Single and paired changes in a nanobody against a bacterial orphan protein

The target is an orphan protein from Gammaproteobacteria, or possibly one domain of it.

Target sequence: MTSNKPQNIATFAALKTSIANGEEASLKELLANLSMQEIEKSYLIDLAKLSNNPSIIKLLEDIPLDK

Starting nanobody (VHH), numbered sequentially rather than by an antibody scheme: EVQLVESGGGVVQPGGSLRLSCAASGFTLSNNIMYWYRQAAGIERELIASIFLSGLTSYVDSVKGRFTISRDNSENTMYLQMNSLRAEDTGLYYCAKESAGFSPDYDLFGPNVDVWGQGTLVTVSS

Predicted complex (target, then binder):
């Protein structure tokens, strides 16, 4: 696994679905203790921008990046 | 009326270069996540490059350092500069647009493409 930063296909898919559906509470739960690469974060933020959901954009902006 | 049209494909020797273009109509290219895919005969389409709203780019390992995605907002056109071409780069090259908003058929395993171009053929042969 990547060091101290659990990432997998199922988790990333759940993030995409929560963003697409505007499920802020589910997104907060999934993001707890997550970090990701800059590209992954940018993609999720862009999806949130396309969905026009400012509260979700703010949540995603706080995601820490992997070293 | 949303449409993507690729051009610039051709035949080139190994080590050569090509620049592909993707002209967009019906939407503003720079307000969308855009992709280049390629497809060799008998194989599924492979994502090779992405450009995000911010202009940040991403590439699969097999093309990093050789291919460059870019866009020209005044022409509503995306490009793929392909250098140091190899035989394994042969295939149809498609530009693609990420789906806007929610869809019942949402694809959980990769980019959710709603618009594809027709493709432009790149042949790398000695």
């Amino acid at each position: 696994m990547t060091s101290n930063k659990p990432q997998n296909i199922a988790t990333f898919a759940a993030l995409k679905t929560s963003i697409a559906n505007g499920e802020e509470a589910s997104l907060k739960e999934l993001l707890a203790n997550l970090s990701m690469q800059e590209i992954e974060k940018s993609y999720l933020i862009d999806l949130a921008k396309l969905s026009n959901n400012p509260s979700i954009i703010k949540l995603l902006e706080d995601i820490p990046l992997d070293k | 009326e949303v449409q993507l049209v690729e051009s610039g494909g051709g035949v080139v020797q190994p080590g050569g270069s090509l620049r592909l273009s993707c002209a967009a109509s019906g939407f503003t290219l720079s307000n969308n996540i855009m992709y280049w895919y390629r497809q060799a005969a008998g194989i599924e389409r492979e994502l090779i490059a992405s450009i995000f709203l911010s202009g940040l780019t991403s590439y699969v390992d097999s093309v990093k350092g050789r291919f460059t995605i870019s866009r020209d907002n005044s022409e509503n056109t995306m490009y793929l500069q392909m250098n140091s071409l190899r035989a394994e780069d042969t295939g149809l090259y498609y530009c693609a647009k990420e789906s806007a908003g929610f869809s019942p058929d949402y694809d959980l395993f990769g980019p959710n493409v709603d618009v594809w171009g027709q493709g432009t053929l790149v042949t790398v042969s000695s």

All structures and outcomes here come from computed predictions, not from measurements of binding.

Trial 1. Q: What happens to binding when the nanobody carries p.Glu98Trp, in CDR3? A: It is predicted to go down. The change replaces an acidic side chain with a bulky aromatic one. Neither the variant nor its parent, the starting design, can be placed reliably on the target, so no contact explains the decline. The parent, always the best design so far, stays the same.

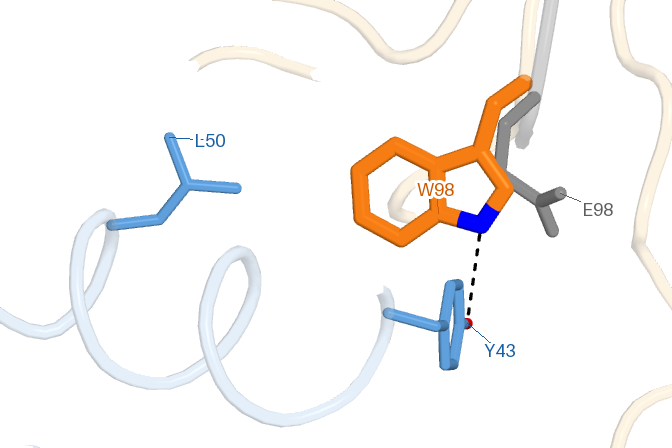
The p.Glu98Trp site with the old binder laid onto the new pose, showing the old side chain in gray, the new one in orange, and target Tyr43 and Leu50 in blue. The close-ups each come from a single predicted structure, whose polar contacts are dashed; only those that persist from model to model count as bonds in the text.

Trial 2. Q: Is p.Ile33Arg, in CDR1, deleterious to binding of the target? A: Yes, it is predicted to be deleterious. A branched hydrophobic residue becomes long and positively charged. Such a charge can be costly to bury, but without a dependable pose for either design that is only a guess. Ile33 stays.

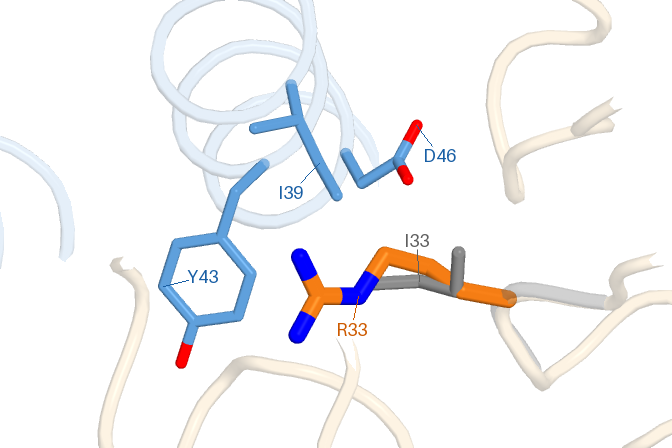
The p.Ile33Arg site with target Ile39, Tyr43 and Asp46, the old binder overlaid on the new pose.

Trial 3. Q: Is the CDR2 variant p.Leu53Tyr predicted to bind less well than the parent? A: Yes, weaker binding is expected. Tyrosine brings a ring and a hydroxyl where leucine has a smaller aliphatic group. The binding mode remains unresolved, leaving the cause open, and the change is dropped.

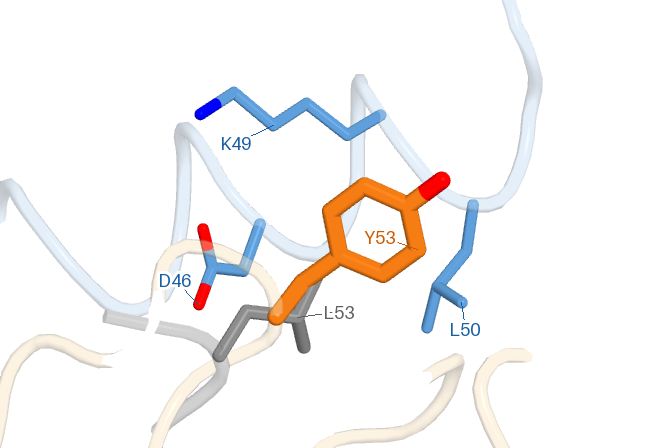
The p.Leu53Tyr site with target Asp46, Lys49 and Leu50.

Trial 4. Q: Suppose p.Tyr35Val is introduced into CDR1. What happens to binding? A: It is expected to weaken. Valine has much less reach and surface than tyrosine, although neither model is certain enough to identify a lost contact. The binder keeps Tyr35.

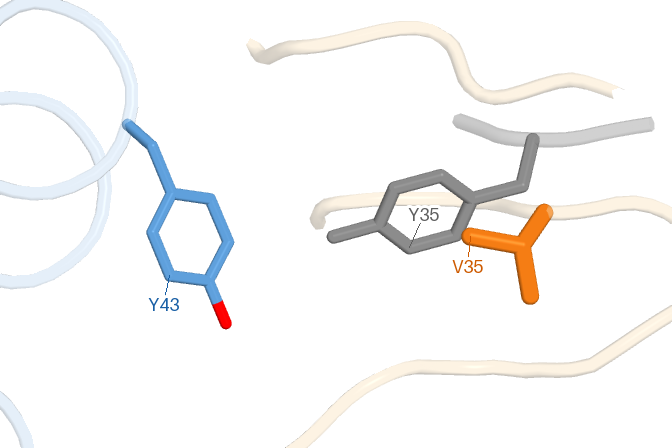
The p.Tyr35Val site with target Tyr43.

Trial 5. Q: What happens to binding in the p.Glu98Phe variant? A: Predicted binding goes down, again with no trustworthy placement on the target. Both aromatic replacements at this CDR3 position fare worse than glutamate, which suggests that hydrophobic bulk is a poor substitute for its flexible, charged side chain. Glu98 stays.

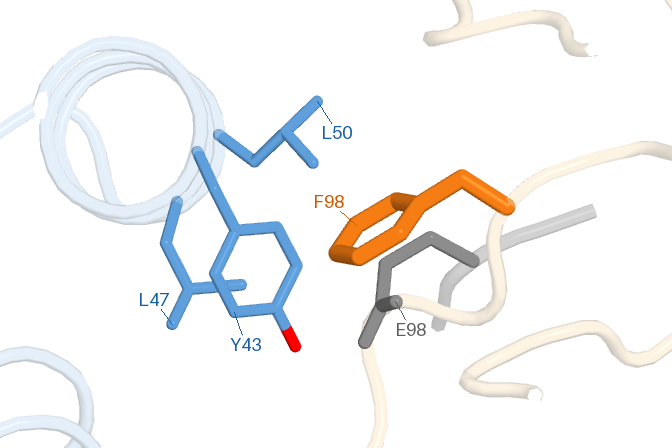
The p.Glu98Phe site with target Tyr43, Leu47 and Leu50.

Trial 6. Q: Is p.Ile33Phe deleterious to binding? A: Yes, according to the prediction. Unlike arginine, phenylalanine keeps this CDR1 position hydrophobic, so charge alone cannot account for both results. Both residues are larger than isoleucine, and size may matter, but the poses are too uncertain to tell. The parent is unchanged.

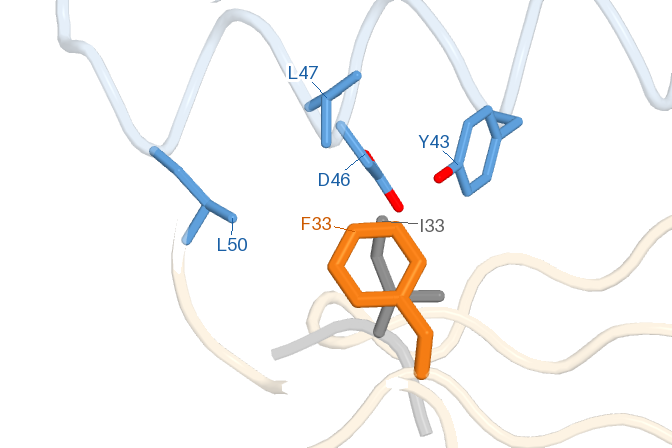
The p.Ile33Phe site with target Tyr43, Asp46, Leu47 and Leu50.

Trial 7. Q: Is the p.Glu98Asp variant expected to bind less well than the parent? A: Yes, weaker binding is predicted. Aspartate keeps the negative charge but is one methylene shorter, so acidity alone appears insufficient at this CDR3 position. There are no reliable contacts to compare, and the change is discarded.

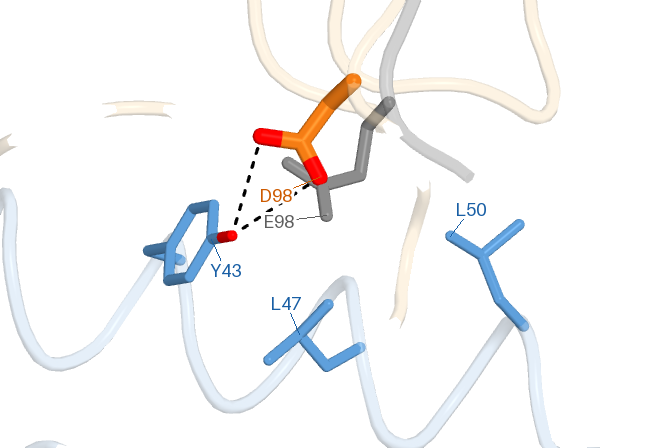
The p.Glu98Asp site with target Tyr43, Leu47 and Leu50.

Trial 8. Q: Suppose p.Gly110Gln is introduced into CDR3. How does binding respond? A: It is predicted to weaken. Glycine permits backbone shapes that other residues resist, so glutamine may restrict the loop, though neither design docks clearly enough to show this. The starting design remains the parent.

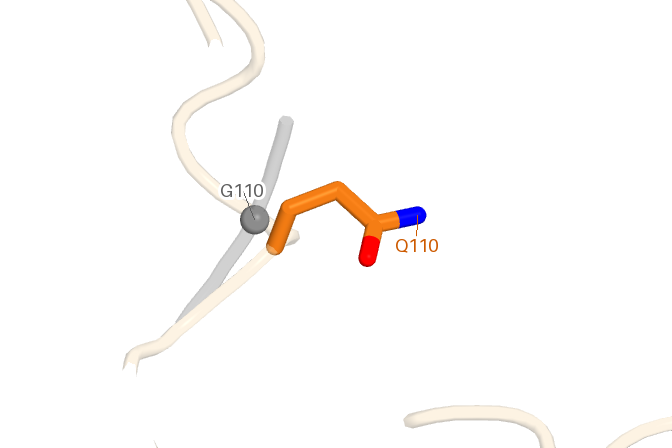
The p.Gly110Gln site with the old binder overlaid on the new pose and no target residue near enough to draw.

Trial 9. Q: What happens to binding in the p.Ile33Pro/p.Ser58Trp variant? A: It is predicted to go up. Where the parent has no settled binding mode, the variant takes up a defined position against the target's helices. In CDR1, Pro33 rests against target Asp46 and Leu50, while in CDR2, Trp58 lies against target Ile39. The compact proline may shape the loop and fit where arginine and phenylalanine do not, and tryptophan offers far more nonpolar surface than serine. Neither change is tested alone, so the credit cannot be divided. Both are carried forward in the new parent.

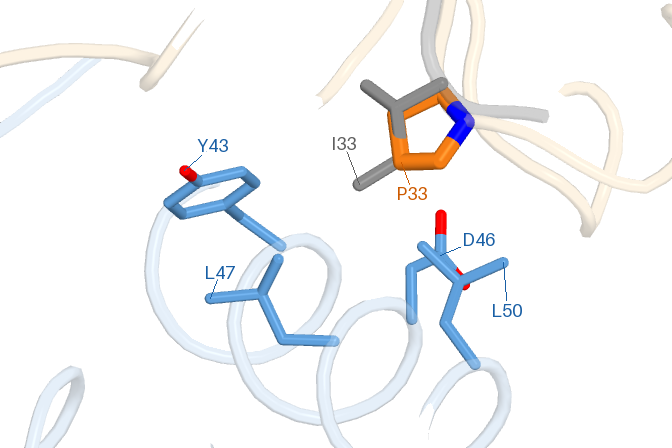
The p.Ile33Pro site with target Tyr43, Asp46, Leu47 and Leu50.

Trial 10. Q: Is p.Asp107Leu, in CDR3, deleterious to binding? A: Yes, it is predicted to be severely deleterious. In the parent, the backbone of Asp107 forms a hydrogen bond with target Lys16, whereas the leucine variant has no dependable pose. Leucine has the same backbone groups, so the bond alone does not explain the loss. Aspartate may help hold the loop in shape, or its charge may suit the nearby lysine. Asp107 is retained.

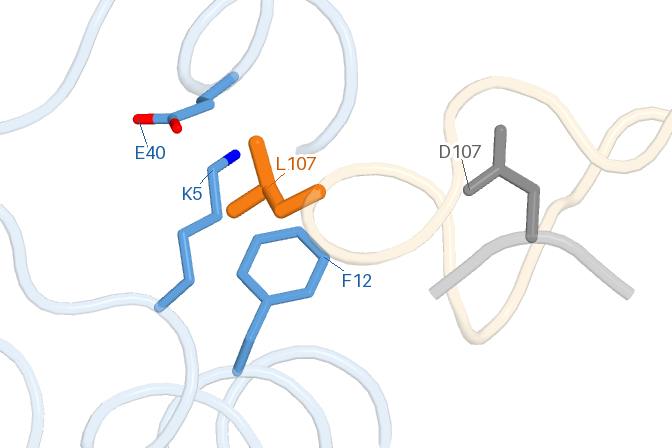
The p.Asp107Leu site with target Lys5, Phe12 and Glu40, the old binder overlaid on the new pose.

Trial 11. Q: Is the CDR3 variant p.Leu108Pro expected to bind less well than the parent? A: No, better binding is predicted. Leu108 sits against target Ala13, whereas Pro108 meets target Ile9. Elsewhere, binder Pro33 loses touch with target Leu50, so the gain is not simply a matter of added contact. Proline may stiffen CDR3 in a useful shape while still presenting a nonpolar surface. Pro108 joins Pro33 and Trp58 in the parent.

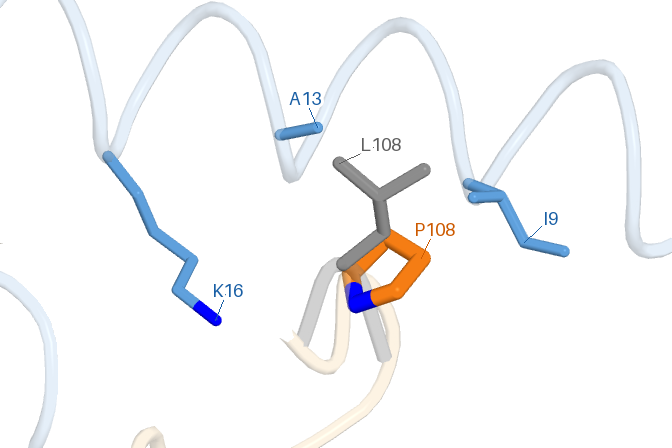
The p.Leu108Pro site with target Ile9, Ala13 and Lys16.

Trial 12. Q: Suppose p.Leu53Pro is introduced into CDR2. What happens to binding? A: It is expected to weaken greatly. Leu53 nestles against target Asp46 and Lys49, and its backbone forms a hydrogen bond with that aspartate. With proline, the binder can no longer be placed with confidence. Proline lacks a backbone NH and constrains the chain, which could disrupt both the bond and the packing. Tyrosine keeps the NH yet also fares worse in trial 3, so leucine's shape may count too. Leu53 stays.

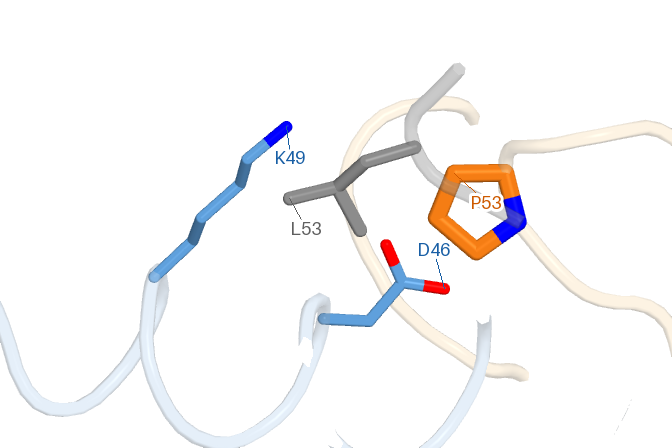
The p.Leu53Pro site with target Asp46 and Lys49.

Trial 13. Q: What happens to binding in the CDR3 variant p.Pro111Leu? A: Predicted binding falls steeply. Pro111 only grazes target Tyr43, yet replacing it leaves the whole pose uncertain. So slight a contact hardly explains the result, and it is more plausible that the proline ring supports the conformation of CDR3. The change is dropped.

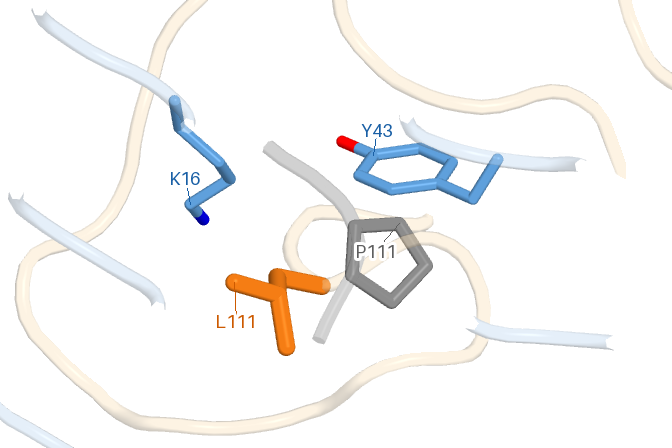
The p.Pro111Leu site with target Lys16 and Tyr43.

Trial 14. Q: Is p.Phe52Leu, in CDR2, deleterious to binding? A: No, it is predicted to be advantageous. Phe52 contacts target Ile39, Tyr43 and Asp46. Leu52 keeps the first two and trades the aspartate for target Ser42, while binder Pro33 regains its contact with target Leu50. A smaller, more adaptable hydrophobic side chain may let CDR1 and CDR2 settle more comfortably along this helix. The variant becomes the parent.

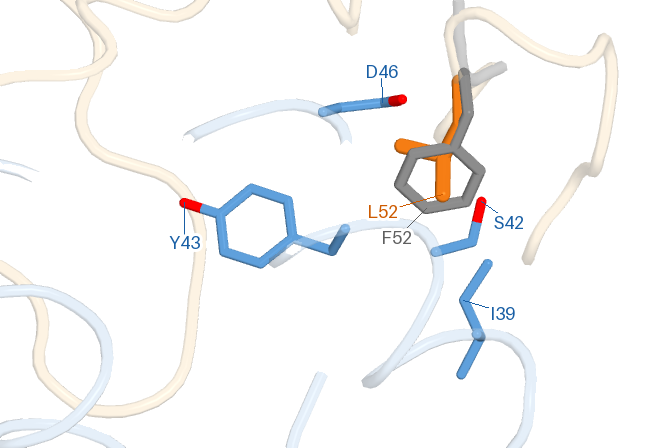
The p.Phe52Leu site with target Ile39, Ser42, Tyr43 and Asp46.

Trial 15. Q: With p.Glu98Asp now made in the current parent, is the variant predicted to bind less well? A: Yes, much weaker binding is expected. From CDR3, Glu98 forms a hydrogen bond with target Tyr43 and lies against both that ring and target Leu47. Asp98 preserves the interactions with the tyrosine but no longer reaches the leucine. Farther away, binder Trp58 parts from target Met1, and binder Phe109 from target Thr2. The shorter side chain may keep its hydrogen bond only by shifting the binder, at a cost across the interface. Glu98 is kept.

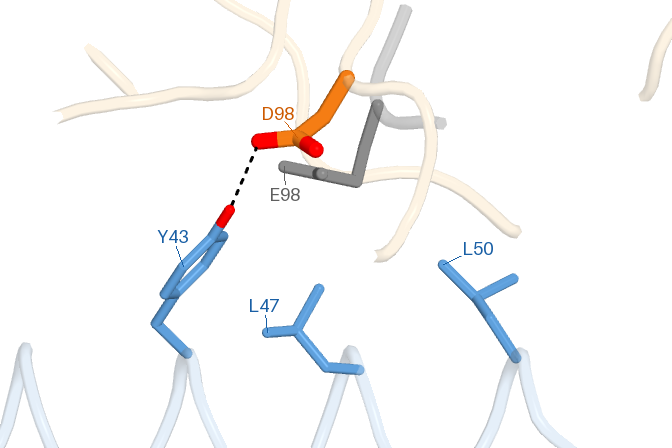
The p.Glu98Asp site in this parent, with target Tyr43, Leu47 and Leu50.

Trial 16. Q: Suppose p.Trp58Asn/p.Tyr106Asp is introduced, altering CDR2 and CDR3 together. What happens to binding? A: It is predicted to weaken. Trp58 touches target Met1 and Ile39, while Asn58 reaches only the isoleucine. Tyr106 rests on target Ala13 and forms a hydrogen bond with its backbone, whereas Asp106 makes no lasting contact. Binder Pro33 also loses target Leu50. Exchanging two large aromatics for small polar residues probably removes useful surface, but the share due to each is unknown. Neither change is kept.

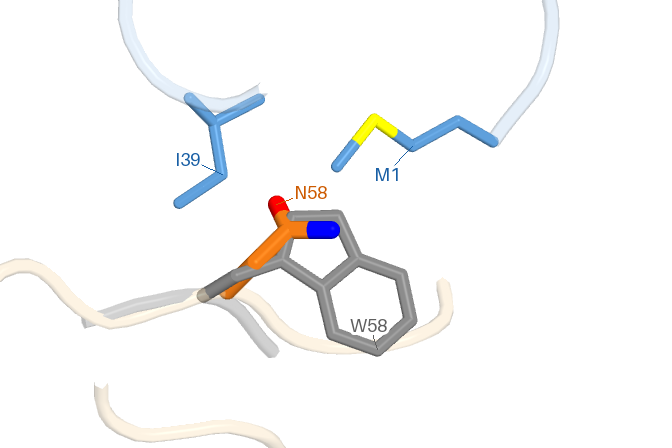
The p.Trp58Asn site with target Met1 and Ile39.

The best design overall comes from trial 14 and carries p.Ile33Pro/p.Phe52Leu/p.Ser58Trp/p.Leu108Pro. Its predicted binding is far better than that of the starting design, although confidence in the modelled interface is only moderate.

Final sequence: EVQLVESGGGVVQPGGSLRLSCAASGFTLSNNPMYWYRQAAGIERELIASILLSGLTWYVDSVKGRFTISRDNSENTMYLQMNSLRAEDTGLYYCAKESAGFSPDYDPFGPNVDVWGQGTLVTVSS

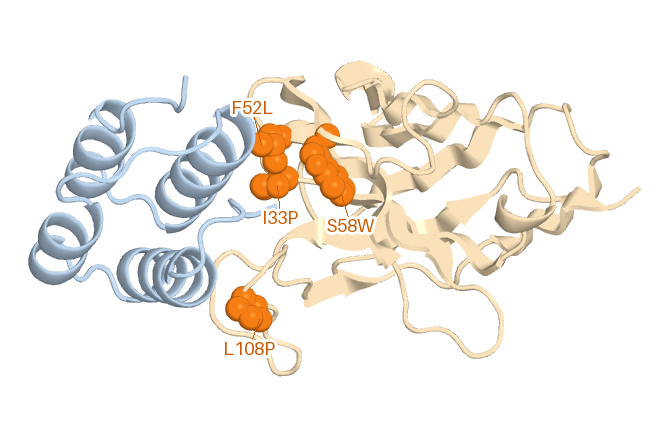
The whole final complex, with the target in pale blue, the binder in pale orange and side chains that differ from the start as orange spheres.

The predictions favor a binder that lays mostly nonpolar side chains along the helical stretch from target Glu38 to Leu50. Binder Pro33 and Ala100 meet target Leu50, while binder Leu52, Leu56 and Trp58 gather around target Ile39. Leucine is preferred to phenylalanine at binder position 52, and Pro33 and Trp58 are supported as a pair. Binder Leu53 adds both packing and a backbone hydrogen bond at target Asp46. At binder position 98 the preference is for glutamate, which is long enough to bond with target Tyr43 while lying against target Leu47.

Toward the target's N terminus, the predictions favor a CDR3 that keeps Asp107, Pro108, Gly110 and Pro111, probably in large part for the shape they give the loop. The backbones of Asp107 and Gly110 bond with target Lys16. Aromatic side chains supply nearby contacts: Tyr106 with target Ala13, Phe109 with target Thr2 and Ile9, and Tyr35 and Trp58 with target Met1.

In the binder, the predictions most strongly disfavor shortening Glu98, putting proline at position 53, and replacing Asp107 or Pro111 with leucine. They also disfavor exchanging Trp58 and Tyr106 together for small polar residues. Evidence from uncertain poses weighs against large residues at 33, valine at 35, tyrosine at 53, aromatics at 98 and glutamine at 110.